A proline in a surface loop marks the binding site on UPF0303 protein Krad_4062, a bacterial protein and the target here. Acidic side chains lie just beyond it in the chain, and other loops and helices complete the site. The binder is a 93-residue helical minibinder. All complexes described here are models, and every binding outcome is a prediction drawn from them, not a measurement.

Target sequence: MDTDDLLARLTAEEADLVLDRFDEDDAWRLGSLLVQRARSRDLAVAVAIRRNGQRLFHAALPGSVADHDAWLQRKMNVVDRFGHASYLVGTRARRGGGEFDVDARVDPREFAAHGGAFPLRVRGVGVVGAVAVSGLPEADDHALVVEVLAEFLRG

Starting binder sequence: NKRKKIFKKLKKLVKKAEKKSERIKRLWKRFKKYRKKFEKYFKKGEMSRGQGASFILSLHNSFKYAFRKAGLPFDLTLKEFKELFGEYGKLLR

Predicted complex (target, then binder):
């Protein structure tokens, strides 16, 4: 898949996966579904949901490591700062031939523009937070989040 | 060589255990796929070096967890396990 095709797909995902609300009960349901899906596949990942600066959900699955927590925060910080999925932000930077942290003037210890964090966008409000997975290659982290969020919206 | 001997050691452990644990069987399949793709992840930018180090550690932890849950010993050390990734094993400490 070339970079332009990937960017088009990522943009379409953000336009499609929009919430009508996102409260604490929604965070528990989405986080639980994400954990359930990752566990059914024996994935060694960590999962987090954050809204308006508040941690609403966090789970570390067997095999995950402490560094995954740091990656979760850095990826979610990209969503909070730039209003887009960390995969989309990182892909844009790479297409331009630059380095994300230099071009965006951010501290790389606090920001990571790699796939795995996705905006919680509420219709009529905007981005209120992020849902994230860390522990797989970036495309796989991103795909898991998107798959589960899409399922969450259907039911 | 050393890497081949370690791989055979891991395979032997898994083959003895997989009848008792579907988790070990699935982990073995996933491990083989990721190990073959490991260099590609870096060349495509799908993994940073820090992510790679954590990924290797996470795979080793997954084997330790799976064998423990099955009630079976797992005596392949992290030092030995790192050898299965060649030069990328040095991404860890």
């Amino acid at each position: 898949m070339d970079t332009d095709d990937l960017l088009a797909r990522l943009t379409a995902e953000e336009a499609d996966l929009v919430l009508d609300r996102f409260d604490e009960d929604d965070a528990w349901r989405l986080g639980s579904l994400l954990v359930q899906r990752a566990r059914s596949r024996d994935l060694a990942v960590a999962v987090a949901i954050r809204r308006n600066g508040q941690r609403l959900f966090h789970a570390a699955l067997p095999g995950s490591v402490a560094d995954h927590d740091a990656w979760l925060q850095r990826k979610m910080n990209v969503v909070d700062r730039f209003g887009h999925a960390s995969y989309l932000v990182g892909t844009r930077a790479r297409r331009g031939g630059g380095e994300f942290d230099v071009d965006a003037r951010v501290d790389p210890r606090e920001f990571a523009a790699h796939g795995g964090a996705f905006p919680l966008r509420v219709r009529g409000v905007g981005v209120v937070g992020a849902v994230a997975v860390s522990g797989l290659p970036e495309a796989d982290d991103h795909a898991l989040v998107v798959e589960v969020l899409a399922e969450f919206l259907r039911g | 060589n050393k890497r081949k001997k370690i791989f055979k050691k891991l395979k032997k452990l898994v083959k003895k255990a997989e009848k008792k644990s579907e988790r070990i069987k699935r982990l073995w399949k996933r491990f083989k796929k990721y190990r073959k793709k490991f260099e590609k992840y870096f060349k495509k930018g799908e993994m940073s070096r820090g992510q790679g180090a954590s990924f290797i550690l996470s795979l080793h932890n997954s084997f330790k967890y799976a064998f423990r849950k099955a009630g079976l010993p797992f005596d392949l050390t992290l030092k030995e396990f790192k050898e299965l990734f060649g030069e990328y094993g040095k991404l860890l400490r």

That proline is the target's P137, and the starting binder surrounds it with Y34, Y41, M47 and F55. From the binder's second helix, R23 and R26 form salt bridges with the target's D42, while R30 hydrogen-bonds to the nearby target backbone. The binder's third helix runs past the target's W71, D67, V65, G63 and P62. Each variant is compared with the reference, meaning the best design so far, and mutation positions always refer to the binder.

Changing L to F at position 57, in the third helix, lowers predicted affinity. Both side chains pack against the target's V65, so the larger ring finds no new partner, and a backbone hydrogen bond between the binder's E46 and the target's E138 disappears. The extra bulk may shift how the binder sits. L57 stays.

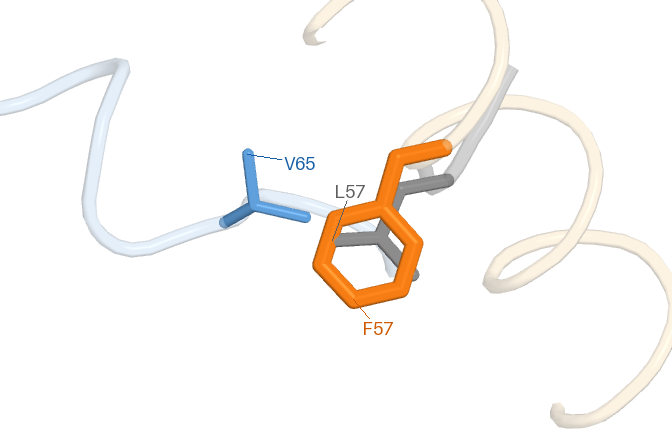
L to F at position 57 beside the target's V65, with the old side chain in gray, the new one in orange and target residues in blue. In every panel, a dashed line is a polar contact in that particular model; the text counts only contacts that most of the models share.

The next variant pairs Y to M at position 34, in the second helix, with F to I at position 55, in the third. It is predicted to be damaging. Both new side chains still rest against the target's P137, so the contacts offer no clear explanation. Aromatic rings often stack well on proline, and this variant removes two, but the cost cannot be assigned to either mutation.

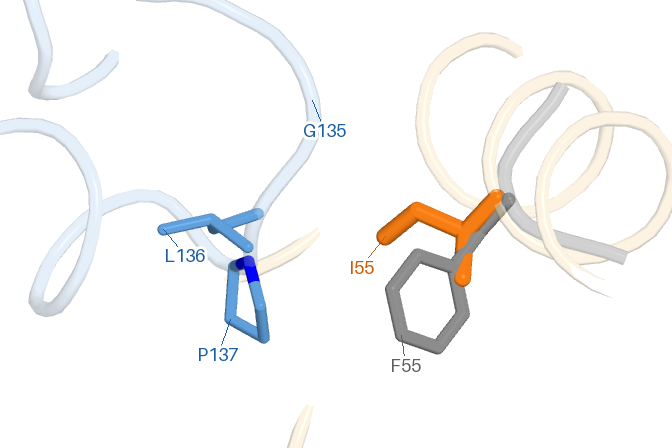
F to I at position 55, with the target's G135, L136 and P137.

F to L at position 55, on its own, is predicted to be advantageous. Where phenylalanine packed on the target's P137, leucine only grazes G135 and P137. Elsewhere, the binder's K33 gains a salt bridge to the target's D140, its Y34 packs on L136, and its G45 backbone hydrogen-bonds to R94. Hydrogen bonds from the binder's E46 and S58 to the target backbone are lost. A smaller side chain may let the surrounding residues settle more favorably. This variant becomes the reference.

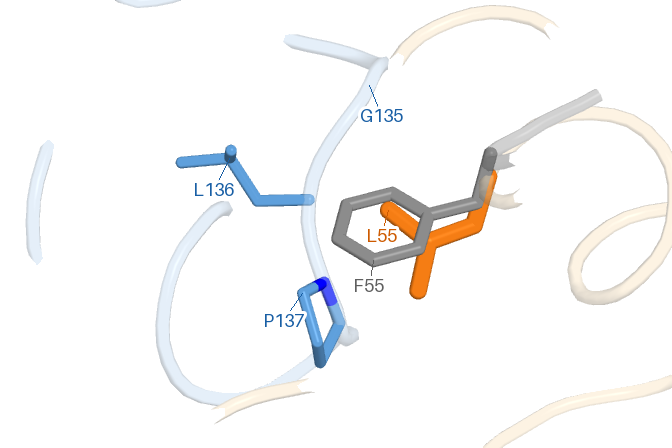
F to L at position 55, with the target's G135, L136 and P137.

With Y to M at position 41, in the second helix, predicted affinity is lower. Methionine keeps the contact with the target's P137, but the bridge between the binder's K33 and the target's D140 is gone. A flexible chain probably supports this region less well than a flat ring, and Y41 is retained.

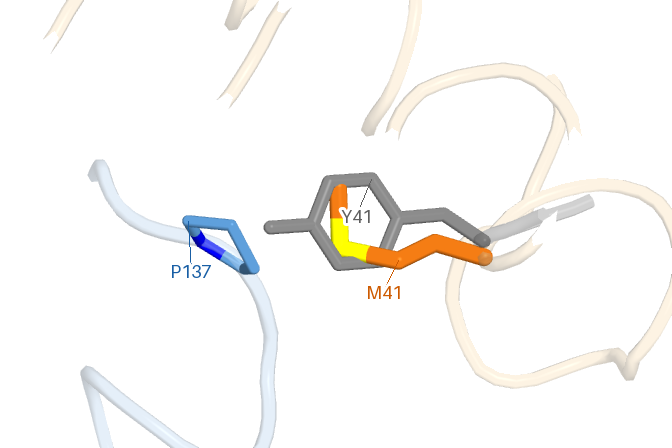
Y to M at position 41, next to the target's P137.

Combining S to Y at position 54 with S to N at position 58 is predicted to be severely damaging. In the reference, S54 hydrogen-bonds to the target's D67, and S58 lightly brushes the target's A44, G63, V65, H68 and G135. The variant cannot be placed reliably on the target, so its contacts are unknown. Both mutations enlarge small residues on the binding face of the third helix, which suggests crowding by either or both.

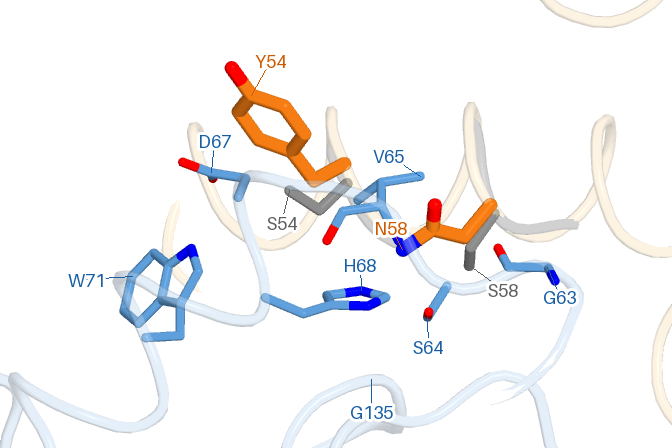
S to Y at position 54 and S to N at position 58, laid onto the reference's pose, with the target's G63, S64, V65, D67, H68, W71 and G135.

S to D at position 58 gives much lower predicted affinity. Again, no dependable binding arrangement emerges. Serine's light contact with residues from several target segments suggests a confined space, where a larger side chain would fit poorly and a charge would be costly to bury. S58 remains.

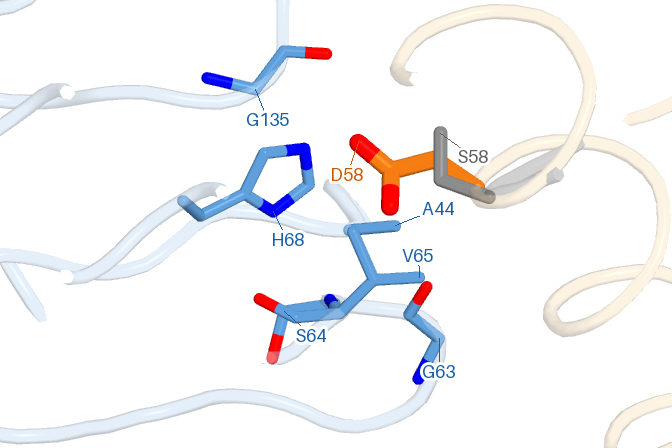
S to D at position 58, laid onto the reference's pose, with the target's A44, G63, S64, V65, H68 and G135.

Y to F at position 34 is predicted to be strongly damaging. The reference's tyrosine packs on the target's L136 and P137 and hydrogen-bonds to D140. Phenylalanine, which lacks only the hydroxyl, keeps just the P137 contact, and the binder's K33 also loses its bridge to D140. The binder's L55 now packs on G135 and L136, and its S58 regains a hydrogen bond to the G63 backbone, without making up the difference. The hydroxyl appears to secure this edge of the interface, so tyrosine is kept.

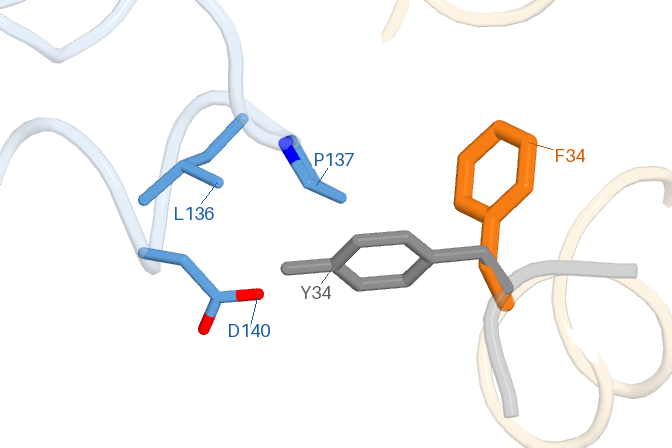
Y to F at position 34, with the target's L136, P137 and D140.

Y to L at position 65, farther along the third helix, is predicted to be tolerated, with affinity about unchanged. Leucine packs on the target's P62 as tyrosine did, and the binder's N61 gains a hydrogen bond to the target's G63 backbone. An aromatic ring seems dispensable here, but without a clear gain the reference stands.

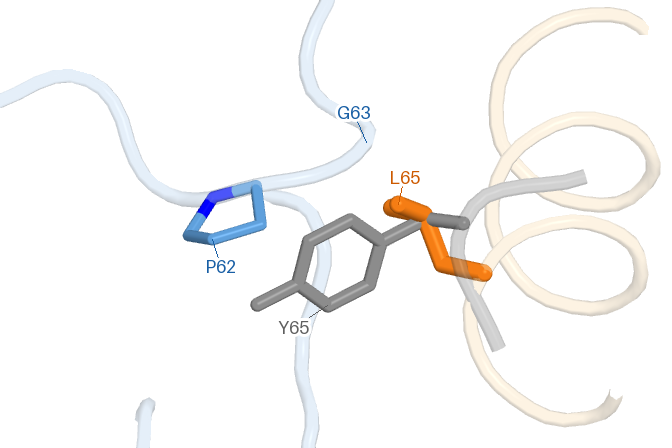
Y to L at position 65, with the target's P62 and G63.

Predicted affinity falls sharply when G to Y at position 45 accompanies N to L at position 61. In the reference, G45 lies in the loop between the second and third helices and hydrogen-bonds through its backbone to the target's R94, while N61 packs on the target's G63. The model gives the variant no trustworthy placement. A ring could disturb the loop, and leucine removes a polar group next to the target backbone, but these possibilities cannot be separated.

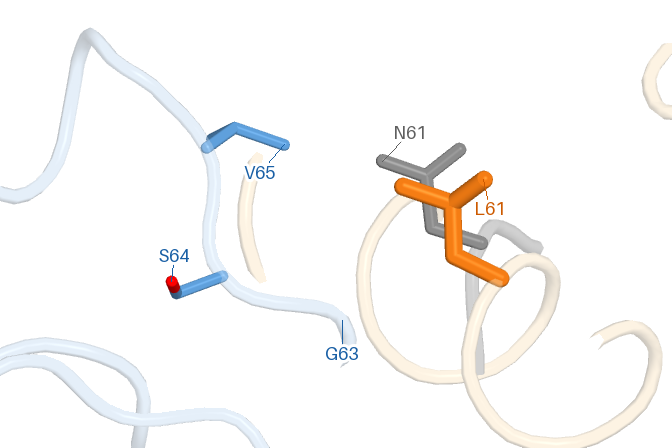
N to L at position 61, with the target's G63, S64 and V65.

For Y to I at position 65, predicted affinity is higher. Isoleucine takes over the packing on the target's P62, and the binder's N61 gains a hydrogen bond to the target's G63 backbone. Leucine produced the same contacts without a benefit, so they do not explain the gain. Isoleucine's branching close to the backbone may simply fit better. The reference now carries L55 and I65.

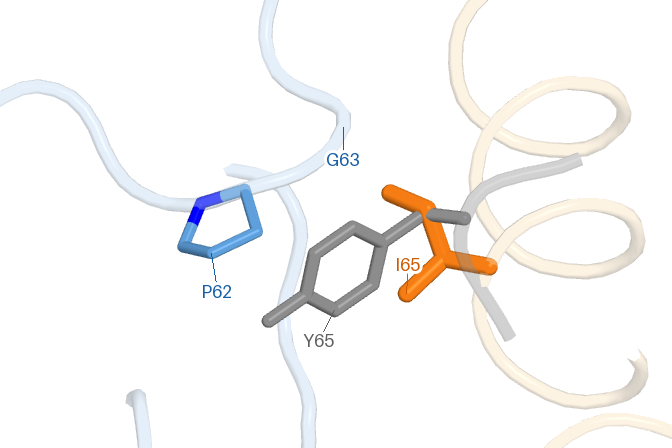
Y to I at position 65, with the target's P62 and G63.

Together, E to H at position 46 and S to D at position 54 are predicted to be advantageous. In the binder's loop, glutamate packed against the target's E138, acid against acid. Histidine keeps the packing and adds a hydrogen bond, plausibly easing repulsion too. At position 54, serine's hydrogen bond to the target's D67 gives way to aspartate's packing on V65, D67 and H68 and a hydrogen bond to W71. These contacts may offset the negative charge now sitting near D67. The credit belongs to the pair, and both mutations enter the reference.

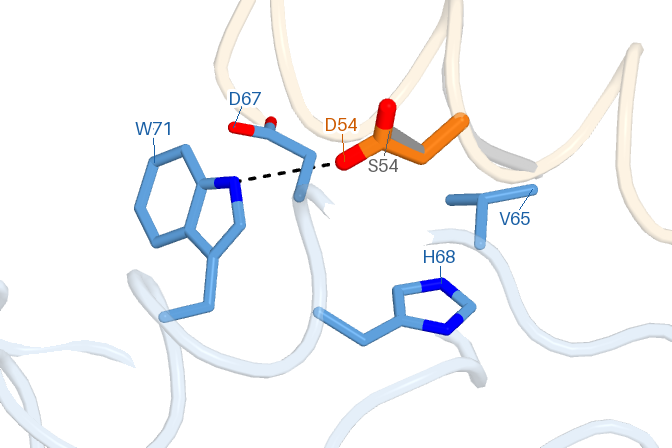
S to D at position 54, with the target's V65, D67, H68 and W71.

A variant with R to V at position 30 and L to Y at position 55 has far lower predicted affinity. The reference's R30 hydrogen-bonds to the backbone of the target's R41 and packs on L43, and its L55 now packs on P137. No convincing complex is modeled for the variant. Valine lacks arginine's reach and hydrogen-bonding groups, while tyrosine adds bulk beside the proline, so either could be responsible.

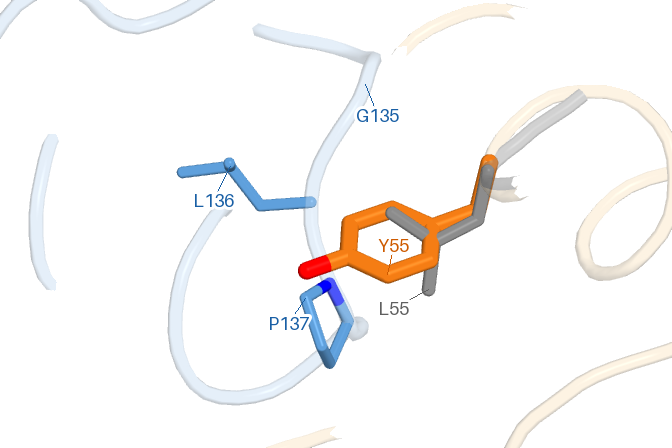
L to Y at position 55, with the target's G135, L136 and P137.

D to S at position 54, joined by S to G at position 62, is predicted to be very damaging. Serine at 54 recovers its hydrogen bond to the target's D67 but gives up aspartate's packing and its bond to W71. The binder's S62 only skimmed the target's A44, and glycine makes no consistent contact. The result fits a useful role for D54 without isolating it, since glycine also tends to destabilize helices. Neither mutation is kept.

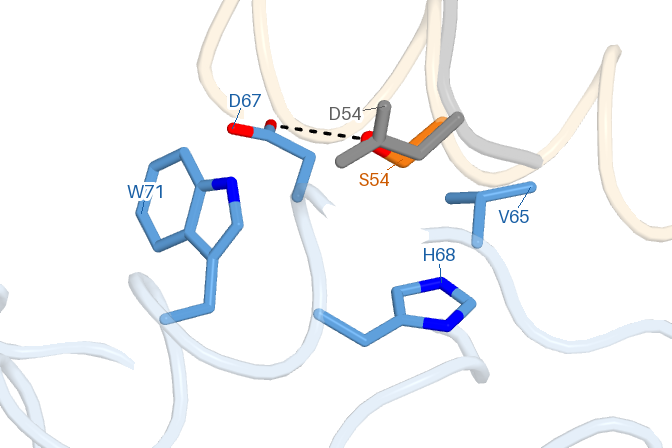
D to S at position 54, with the target's V65, D67, H68 and W71.

L to F at position 55 restores the starting residue, and predicted affinity drops steeply. The ring packs on the target's L136 as well as P137, yet the binder's K33 loses its salt bridge to D140. That bridge first appeared when leucine replaced phenylalanine, which supports the idea that bulk here keeps neighboring residues from their partners. L55 stays.

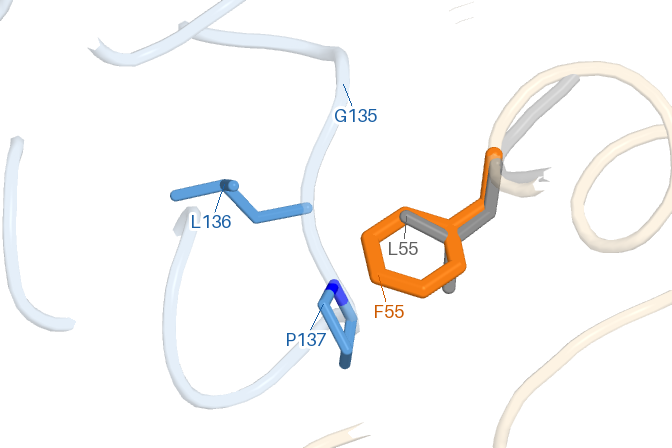
L to F at position 55, with the target's G135, L136 and P137.

Making R to L at position 30 along with K to I at position 44 is predicted to be highly damaging. Leucine loses arginine's hydrogen bond to the target's R41 backbone and hardly reaches L43. At the end of the second helix, isoleucine grazes the target's R94 just as lysine did. The binder's D54 also loses its bond to the target's W71. The contacts point toward position 30, though this pair cannot establish it as the cause.

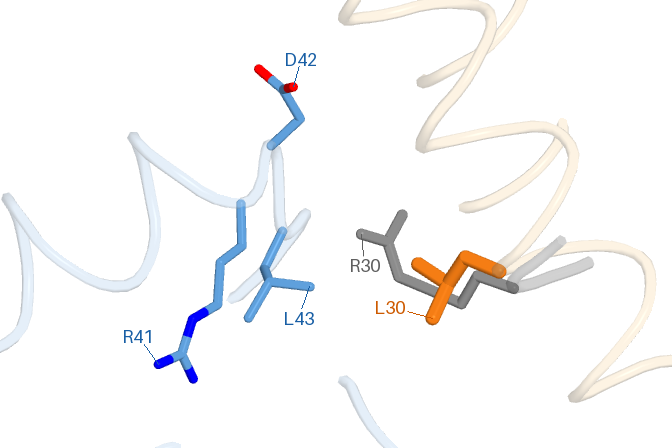
R to L at position 30, with the target's R41, D42 and L43.

G to S at position 45 lowers predicted affinity. Serine preserves the backbone hydrogen bonds that glycine now makes to the target's R94 and H114, and adds packing on R94, so the contacts do not account for the loss. Glycine can adopt backbone angles that strain other residues, and this loop may need that freedom. G45 is retained.

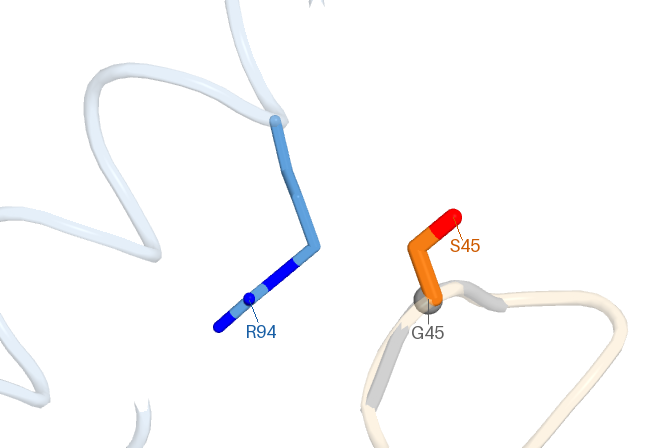
G to S at position 45, beside the target's R94.

Predicted affinity is much lower with L to S at position 55. Leucine packs on the target's P137, whereas the serine variant has no reliably modeled fit. A small polar residue probably leaves the proline poorly covered. Together with the phenylalanine results, this suggests a need for a hydrophobic side chain of moderate size, and leucine remains.

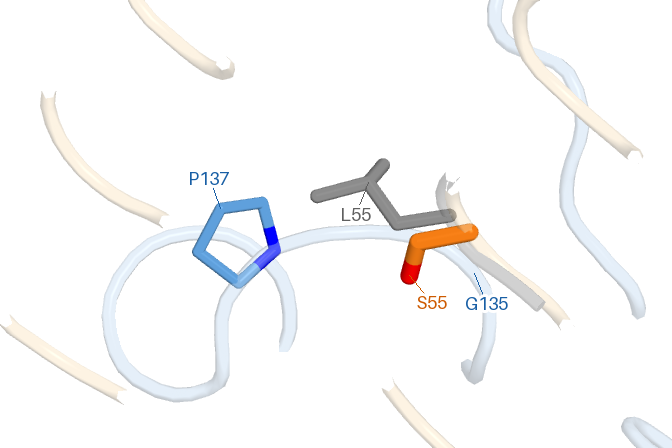
L to S at position 55, with the target's G135 and P137.

K to N at position 44 is predicted to be tolerated, leaving affinity essentially level. Both side chains make only glancing contact with the target's R94, so the positive charge appears to matter little. The reference keeps K44.

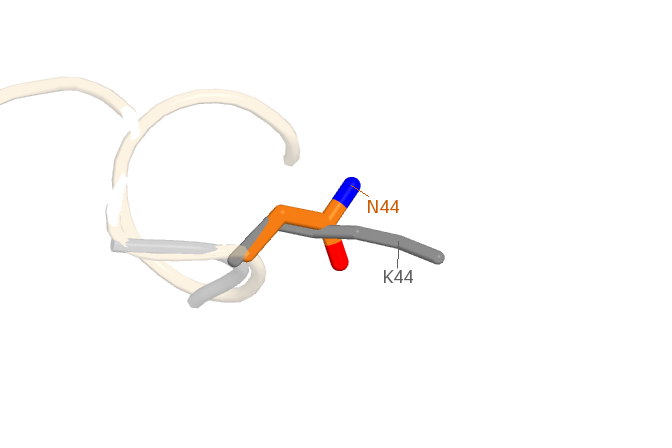
K to N at position 44, with no target residue close enough to be drawn.

The best design overall carries E to H at position 46, S to D at position 54, F to L at position 55 and Y to I at position 65. Its predicted affinity is far higher than that of the starting binder, and its interface is modeled with confidence.

Final binder sequence: NKRKKIFKKLKKLVKKAEKKSERIKRLWKRFKKYRKKFEKYFKKGHMSRGQGADLILSLHNSFKIAFRKAGLPFDLTLKEFKELFGEYGKLLR

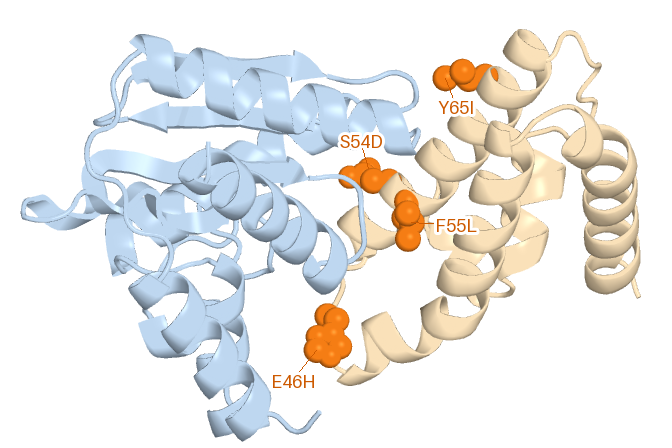
The whole final complex, with the target in pale blue, the binder in pale orange and the side chains that differ from the start as orange spheres.

For this target, the predictions favor a binder that surrounds P137 with tyrosines at positions 34 and 41 and a leucine at 55. They also favor polar partners for the target's nearby acids: the Y34 hydroxyl and K33 for D140, and H46 for E138. In the binder's loop, glycine is preferred at 45, where the backbone meets the target's R94 and H114, while position 44 accepts lysine or asparagine.

Along the third helix, the models favor a small, uncharged residue at 58, leucine at 57 against the target's V65, and isoleucine at 65 against its P62. The binder's D54 bonds to the target's W71, and its N61 and R30 bond to the target backbone, although these residues, like H46, are only ever changed alongside another. The binder's R23 and R26 pair with the target's D42, and its S48 and Q51 pack on W71, but no variant tests them.

The predictions argue against phenylalanine at 34, 55 or 57, methionine at 41, serine at 45 or 55, and aspartate at 58. At this site they favor side chains that fit the space and let their neighbors keep their polar partners, even over side chains that touch more of the target.